The starting design was an 81-residue minibinder that laid two helices against its target, a domain of the CAI-1 autoinducer sensor kinase/phosphatase CqsS from Planctomycetota. Every structure and outcome described here was computed, and none was measured in a lab.

Target sequence: MTTILLVDDHDDIRDMIARQLQQRGFAVATASNGLEAVLQTAQVAPACILMDINMPELDGIEATMQIRAADTEQRIPVIALTAYALPDDKDRALAAGCDAFLPKPVDFDQLFQQISELIGEESPQD

Starting design: SRVRELRRYIRELRQTIRDSIARHVKVVRELRREMAEADGRDRALLRRDLRIVIRMPGPQLREYHRHLRQAIRELREALAQ

A model of the two together, with the target as the first chain:
């Protein structure tokens, strides 16, 4: 069972995305802020992180940088979820170490394609 | 050049707006289709999801259009020099 860490500070949005992931067969761990995301990454070792980059306190950009600073031999894919897809937002997410970004509302076909490309498609084939 | 950079930025932002509208339409259509197939609690949860999604584009598009207007103003100023 592949575990996705889903990070979003809005309960209803987090619940919606988690249900879609679970329907596709993923296990879902959740975090509601950036600090929780850093801690859950260490505890769960997820296959991929979906990171809301506009959270207050320790925002998703800062959380991504902290996760990257803690990386060892395995780089966990991070997909930024964003309320806005302005050029500056994409640049900041990529500079922090995100591997992709997707604007809200989330197109789940596109999301699952991105997850597959980042975590799963090449592992069975070596 | 600054003019070339502003023209490119404006094109990208217009494409972002088109993509945002298309994404919203697709996501809403998919939720409505799923609701038509669902019953009971599943339908109620999807209805809640739909209410969340339909409120997203207004603020997003307003913000994109603000940036677009600003970039157009800057282009006009650059061309006047």
């Amino acid at each position: 069972m592949t575990t996705i860490l889903l990070v979003d500070d809005h309960d209803d949005i987090r619940d919606m995305i988690a249900r879609q992931l679970q329907q596709r067969g993923f296990a879902v761990a959740t975090a509601s802020n950036g600090l929780e995301a850093v801690l859950q990454t260490a505890q769960v070792a997820p296959a991929c992180i979906l990171m809301d980059i506009n959270m207050p306190e320790l925002d998703g950009i800062e959380a991504t940088m902290q996760i990257r600073a803690a990386d060892t031999e395995q780089r966990i894919p991070v997909i930024a979820l964003t309320a806005y897809a302005l050029p500056d937002d994409k640049d900041r997410a990529l500079a922090a170490g995100c591997d992709a970004f997707l604007p809200k509302p989330v197109d789940f076909d596109q999301l699952f394609q991105q997850i597959s490309e980042l975590i799963g498609e090449e592992s069975p084939q070596d | 050049s600054r003019v070339r950079e502003l023209r490119r930025y404006i094109r990208e932002l217009r494409q972002t707006i088109r993509d945002s509208i298309a994404r919203h339409v697709k996501v809403v259509r998919e939720l409505r289709r799923e609701m038509a197939e669902a019953d009971g609690r599943d339908r109620a949860l999807l209805r809640r999801d739909l209410r969340i999604v339909i409120r997203m584009p207004g603020p997003q598009l307003r913000e994109y259009h603000r940036h677009l207007r600003q970039a157009i103003r800057e282009l006009r100023e650059a061309l006047a020099q």

On the binder's first helix, Arg23, Lys26 and Val27 lay along the target's stretch from Pro103 to Asp109. On the second, the residues from Leu45 to Met56 faced the target helix bearing Asp12, Met16 and Arg19, while Gln60, Glu63, Tyr64 and His67 met the target loop from Ala83 to Leu86. Each trial was made from, and compared with, the best design so far.

Trial 1 changed methionine 56 to aspartate. The methionine had rested against the target's Ile13, Lys104 and Pro105. The predicted verdict was greatly reduced binding. The variant could not be placed reliably on the target, probably because a charged carboxylate is costly to bury among largely nonpolar groups.

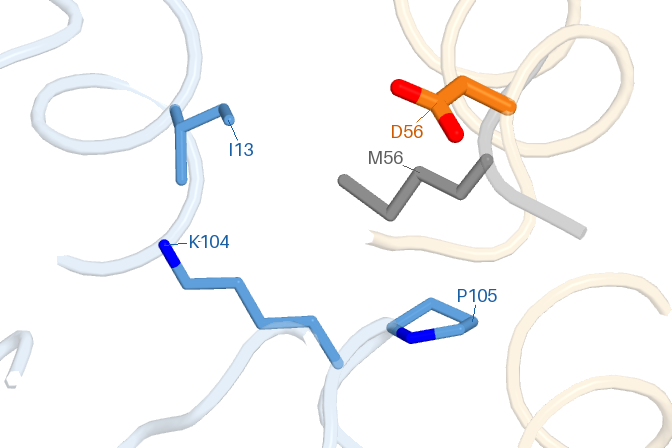
Methionine 56 to aspartate, overlaid on the earlier pose, with the old side chain gray, the new one orange and target Ile13, Lys104 and Pro105 blue. Dashes in these pictures mark polar contacts in a single prediction; the text goes by what most predictions agree on, which may be fewer bonds.

Trial 2 changed arginine 48 to lysine. The arginine had formed salt bridges with the target's Asp12 and Asp15, close to the like charge of its Arg19. Carrying lysine, the modelled complex appeared about as stable as the starting one, and the mutation was not kept. Lys48 still paired with Asp12, suggesting that one salt bridge was enough here.

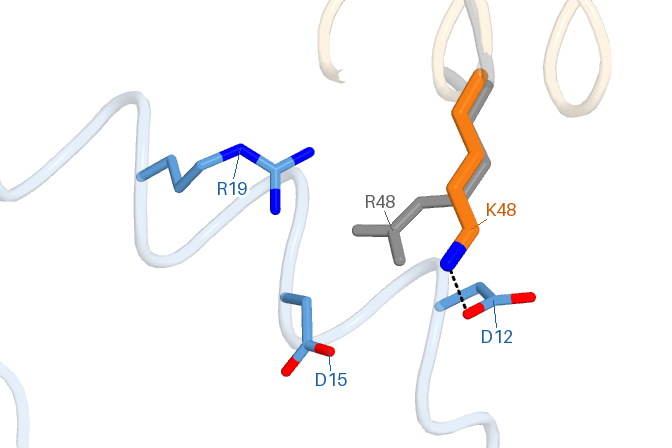
Arginine 48 to lysine, with target Asp12, Asp15 and Arg19.

Trial 3 changed glutamine 60 to arginine. The glutamine had hydrogen-bonded to the target backbone at Ala83 and Lys104 and leaned on Tyr84. The substitution was predicted to reduce affinity. Arg60 touched Ala83 and Tyr84 but kept only the bond to Lys104, and the binder's Thr16 and Met56 lost contact with target Ala85 and Lys104, respectively. The longer side chain probably fitted poorly between the two loops.

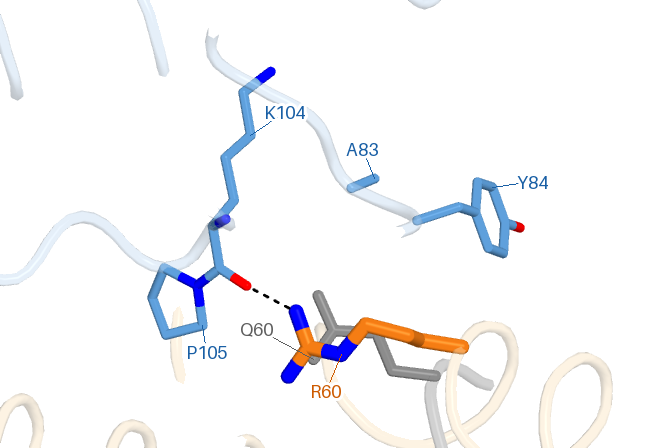
Glutamine 60 to arginine, with target Ala83, Tyr84 and Lys104.

Trial 4 combined lysine 26 to methionine with valine 53 to leucine. The lysine had paired with the target's Asp107 and Asp109, and the valine had touched its Met16 and Pro105. What the pair did, basically, was reduce predicted binding. Met26 made no lasting contact, and Leu53 reached only Met16. The lost salt bridges, the altered packing or both could have been responsible.

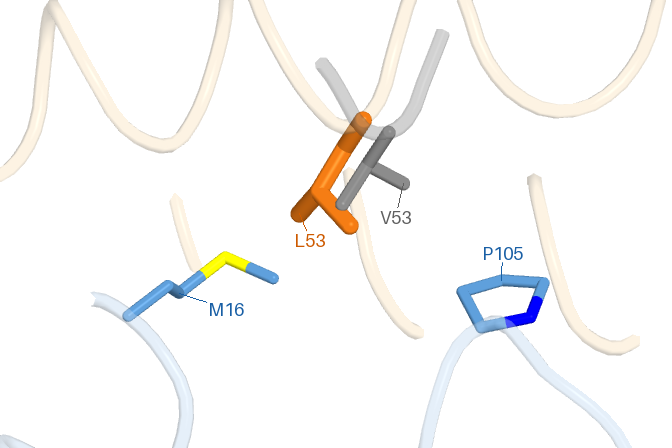
Valine 53 to leucine, with target Met16 and Pro105.

Trial 5 changed methionine 56 to alanine, at the position lying against target Ile13, Lys104 and Pro105. The computed verdict was reduced binding. Ala56 had no consistent contact, and the binder's Val27 came away from Pro105. Together with the aspartate result, this suggested that the site needed nonpolar bulk and tolerated a gap better than a negative charge.

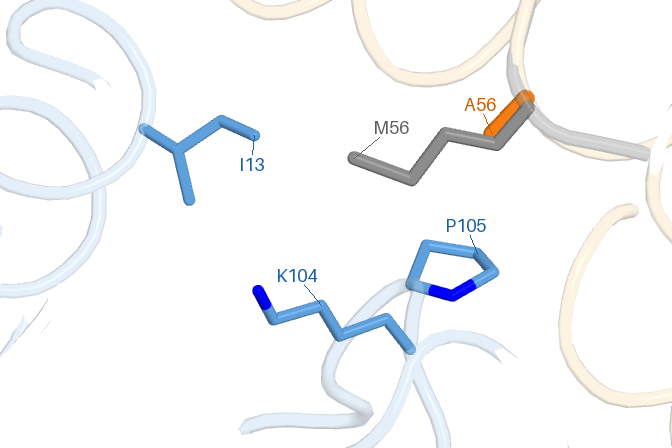
Methionine 56 to alanine, with target Ile13, Lys104 and Pro105.

Trial 6 changed valine 27 to glutamate and, on the second helix, proline 59 to alanine. The valine had sat against target Pro105, while the proline only grazed target Tyr84. With both mutations, the modelled complex appeared far less stable than the best design so far, and no dependable binding arrangement emerged. A carboxylate beside the nonpolar ring of Pro105 was a plausible cause, though neither mutation was tested alone.

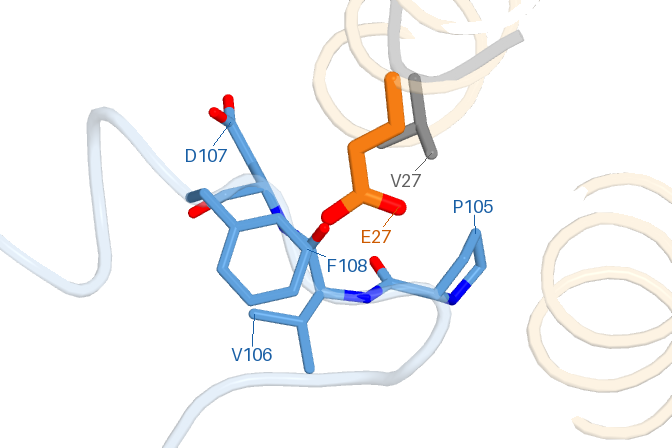
Valine 27 to glutamate, overlaid on the earlier pose, with target Pro105, Val106, Asp107 and Phe108.

Trial 7 changed arginine 48 to methionine, replacing the partner of target Asp12 and Asp15. The substitution sharply reduced predicted affinity, leaving the binder's position uncertain. Since lysine had been tolerated, the positive charge was probably what this acidic patch required.

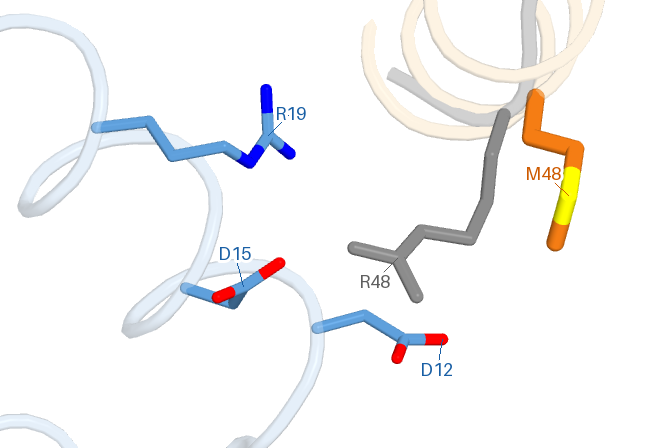
Arginine 48 to methionine, overlaid on the earlier pose, with target Asp12, Asp15 and Arg19.

Trial 8 changed arginine 23 to histidine, where the arginine had lain against target Pro103 and Asp107. This basically left predicted binding as it was, so the starting design stayed in place. His23 touched Pro103 and Pro105 and hydrogen-bonded to the latter's backbone. Elsewhere, gains and losses may have cancelled: the binder's Asp49 gained a hydrogen bond to target Gln20, for example, while its Lys26 lost the salt bridge to target Asp109.

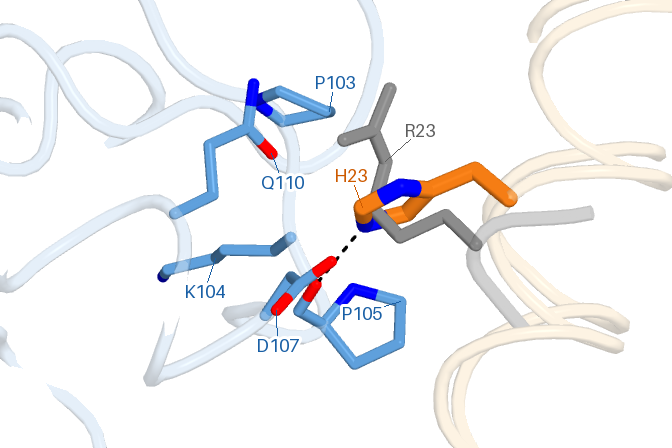
Arginine 23 to histidine, with target Pro103, Pro105 and Asp107.

Trial 9 changed aspartate 49 to glycine. The aspartate had touched the target's Met16 and formed a salt bridge with its Arg19. The predicted verdict was improved binding, and this became the best design so far. Gly49 itself hardly reached the target, but the binder's Leu31 now met Met16, its Glu34 paired with Arg19, and its Asp42 rested against that arginine. Binder Arg48 lost its bridge to target Asp15, and Val53 its contact with Met16. Removing the side chain may have let the helices settle differently against the target.

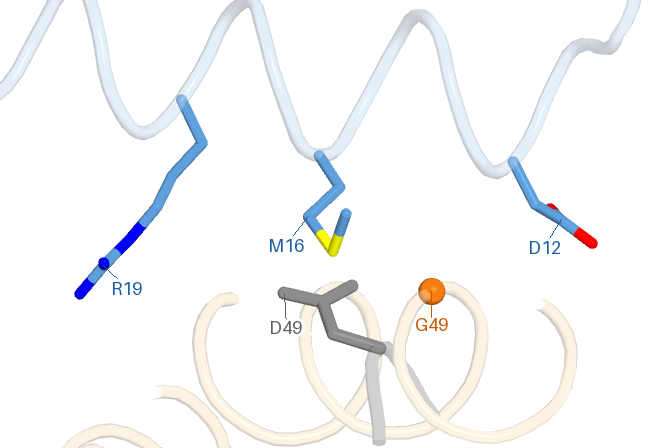
Aspartate 49 to glycine, with target Asp12, Met16 and Arg19.

Trial 10, with Gly49 carried forward, changed valine 27 to alanine. In this design the valine had touched target Pro105 and Asp107. Carrying alanine, the modelled complex appeared less stable. Ala27 kept only Pro105, and although the binder's Arg23 also reached that proline, its Met56 lost target Ile13. A lone methyl group probably filled the space too loosely.

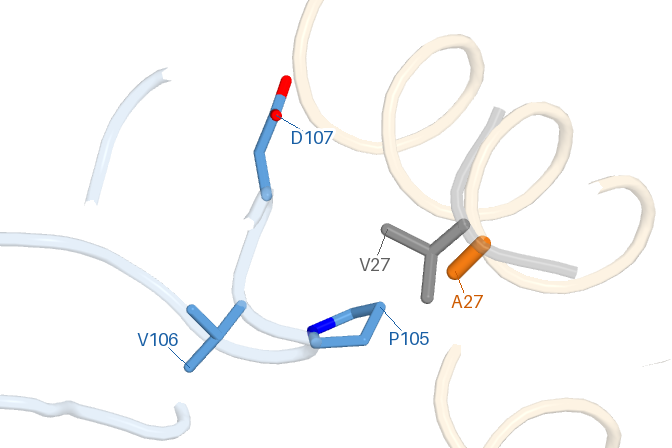
Valine 27 to alanine, with target Pro105, Val106 and Asp107.

Trial 11 changed leucine 46 to isoleucine, at a second-helix position resting on target Arg19. The substitution was about neutral for predicted affinity and was not kept. Ile46 made the same contact, as might be expected of a similarly sized nonpolar residue.

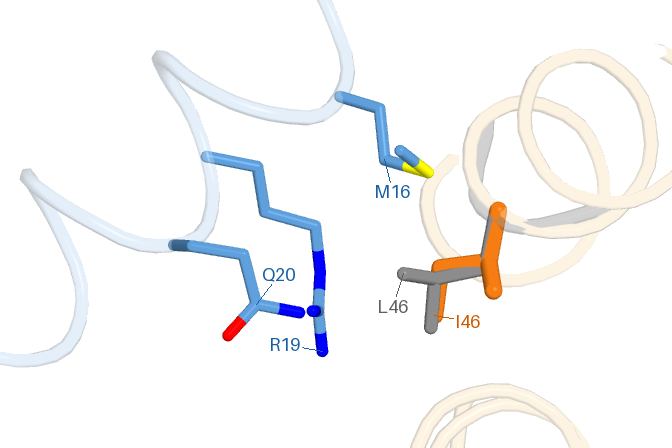
Leucine 46 to isoleucine, with target Met16, Arg19 and Gln20.

Trial 12 changed glutamate 63 to aspartate, shortening a side chain that lay against target Tyr84. In effect, it left computed binding where it was, and the glutamate stayed. Asp63 still reached the tyrosine, so the extra length seemed unnecessary.

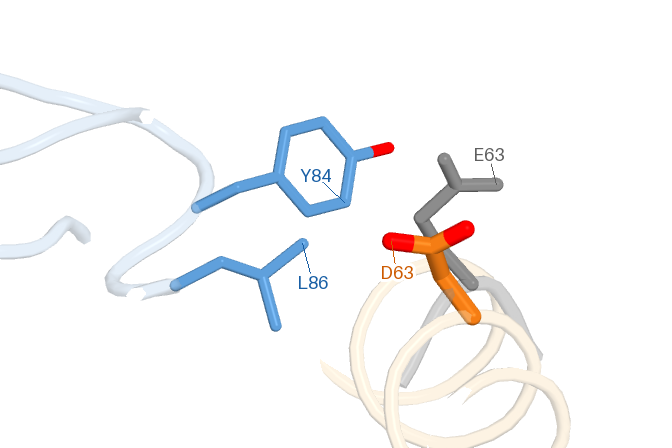
Glutamate 63 to aspartate, with target Tyr84 and Leu86.

Trial 13 combined arginine 8 to glutamate with isoleucine 52 to serine. The arginine, on the first helix, had no regular target partner, while the isoleucine touched target His10 and Ile13. The predicted verdict was essentially unchanged binding, and neither mutation was kept. Glu8 also stayed out of contact, and Ser52 retained Ile13, hinting that bulk at position 52 was dispensable.

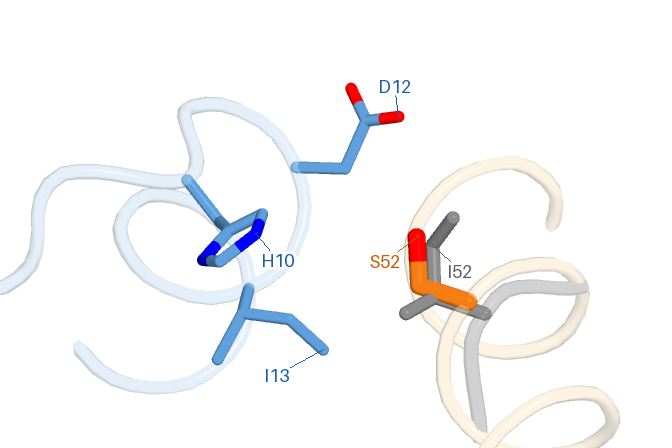
Isoleucine 52 to serine, with target His10, Asp12 and Ile13.

Trial 14 changed leucine 13 to valine on the first helix and leucine 61 to glutamine on the second. Leu13 had only brushed target Leu86, and Leu61 had no persistent target contact. Carrying both, the modelled complex appeared more stable, and it became the best design so far. Val13 now sat against Leu86, while Gln61 remained off the interface. Closer packing on that leucine may have helped, but the two effects could not be separated.

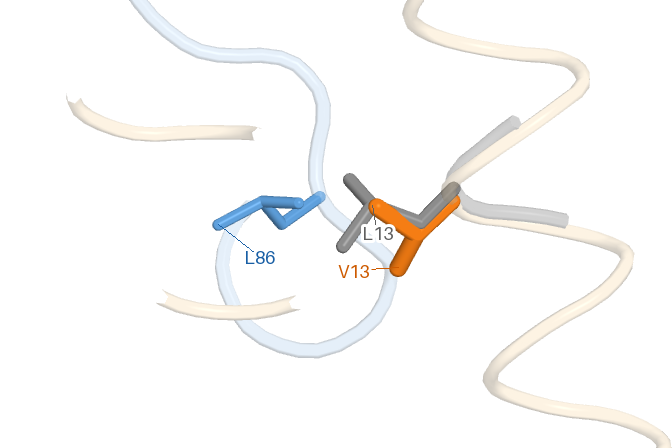
Leucine 13 to valine, with target Leu86.

Trial 15, made on that design, changed glutamine 60 to aspartate. The glutamine still bonded to the target backbone at Ala83 and Lys104 and touched Tyr84. The substitution lowered predicted affinity. Asp60 scarcely reached those residues, and the binder's Tyr64 lost its hydrogen bond to the backbone of target Ala85. Aspartate is shorter and lacks the amide's donor group; since arginine also fared worse, both length and hydrogen bonding probably mattered.

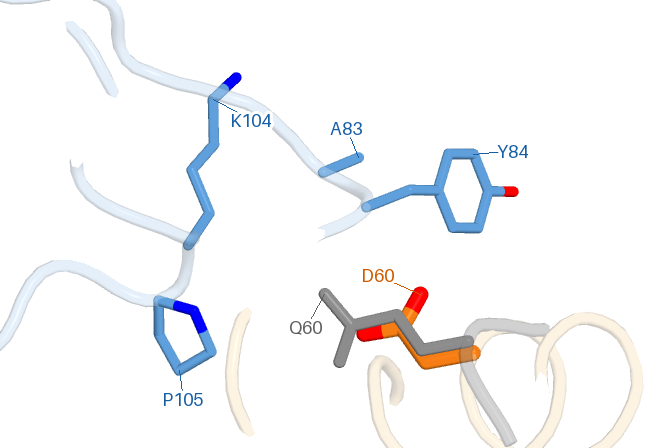
Glutamine 60 to aspartate, with target Ala83, Tyr84 and Lys104.

Trial 16 changed histidine 24 to phenylalanine, at a first-helix position touching target Pro105. What this did, basically, was leave predicted binding as it was, and it was not kept. Phe24 only skimmed the proline, suggesting that this contact contributed little.

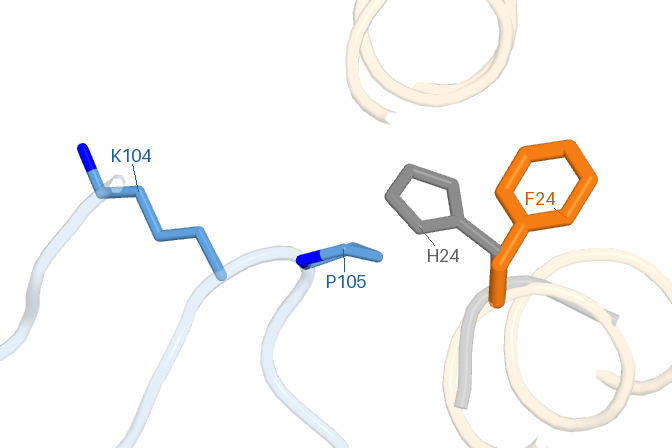
Histidine 24 to phenylalanine, with target Lys104 and Pro105.

Trial 17 changed leucine 31 to threonine, where the first helix met target Met16. The computed verdict was roughly unchanged binding, and the leucine stayed. Thr31 no longer held contact with the target, and the binder's Val27 and Ile52 lost target Asp107 and Asp12, respectively. The contacts did not explain why these losses cost so little.

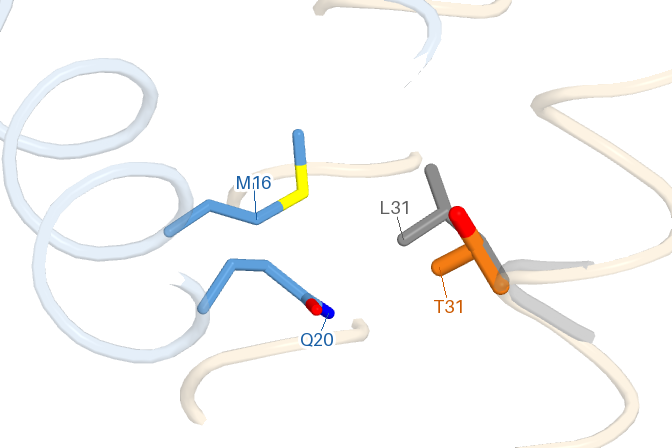
Leucine 31 to threonine, with target Met16 and Gln20.

The best design overall came from trial 14 and carried aspartate 49 to glycine, leucine 13 to valine and leucine 61 to glutamine. It was predicted to bind better than the starting design, and its interface was modelled with confidence.

Final design: SRVRELRRYIREVRQTIRDSIARHVKVVRELRREMAEADGRDRALLRRGLRIVIRMPGPQQREYHRHLRQAIRELREALAQ

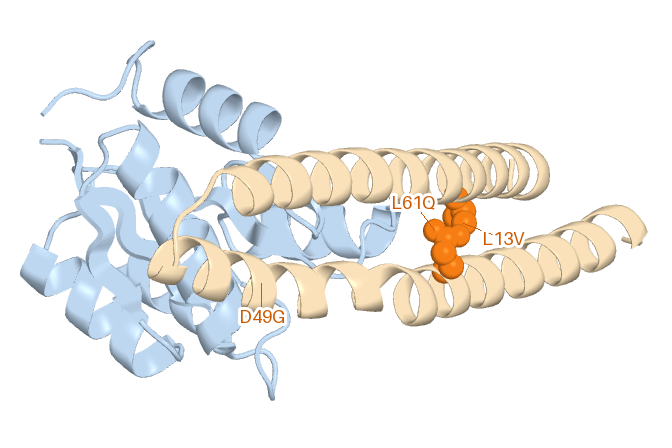
The final complex, with the target pale blue, the binder pale orange and side chains that differ from the start as orange spheres.

The predictions favored a binder with a positive charge at position 48 for target Asp12, a long nonpolar side chain at 56 against target Lys104 and Pro105, and valine at 27 beside that proline. They also favored glutamine at 60, bonding to the backbones of both target loops, and glycine over aspartate at 49, with the binder's Glu34 and Asp42 pairing with target Arg19 instead. Binder Val13 and Gln61 were supported only as a pair, as was keeping Lys26 and Val53. Binder positions 23, 24, 31, 46, 52 and 63 tolerated the replacements tried. The changes to avoid, by these predictions, were removing the charge at 48, shrinking 27 or 56, putting arginine or aspartate at 60, and placing an acidic residue at 56 or, less certainly, at 27.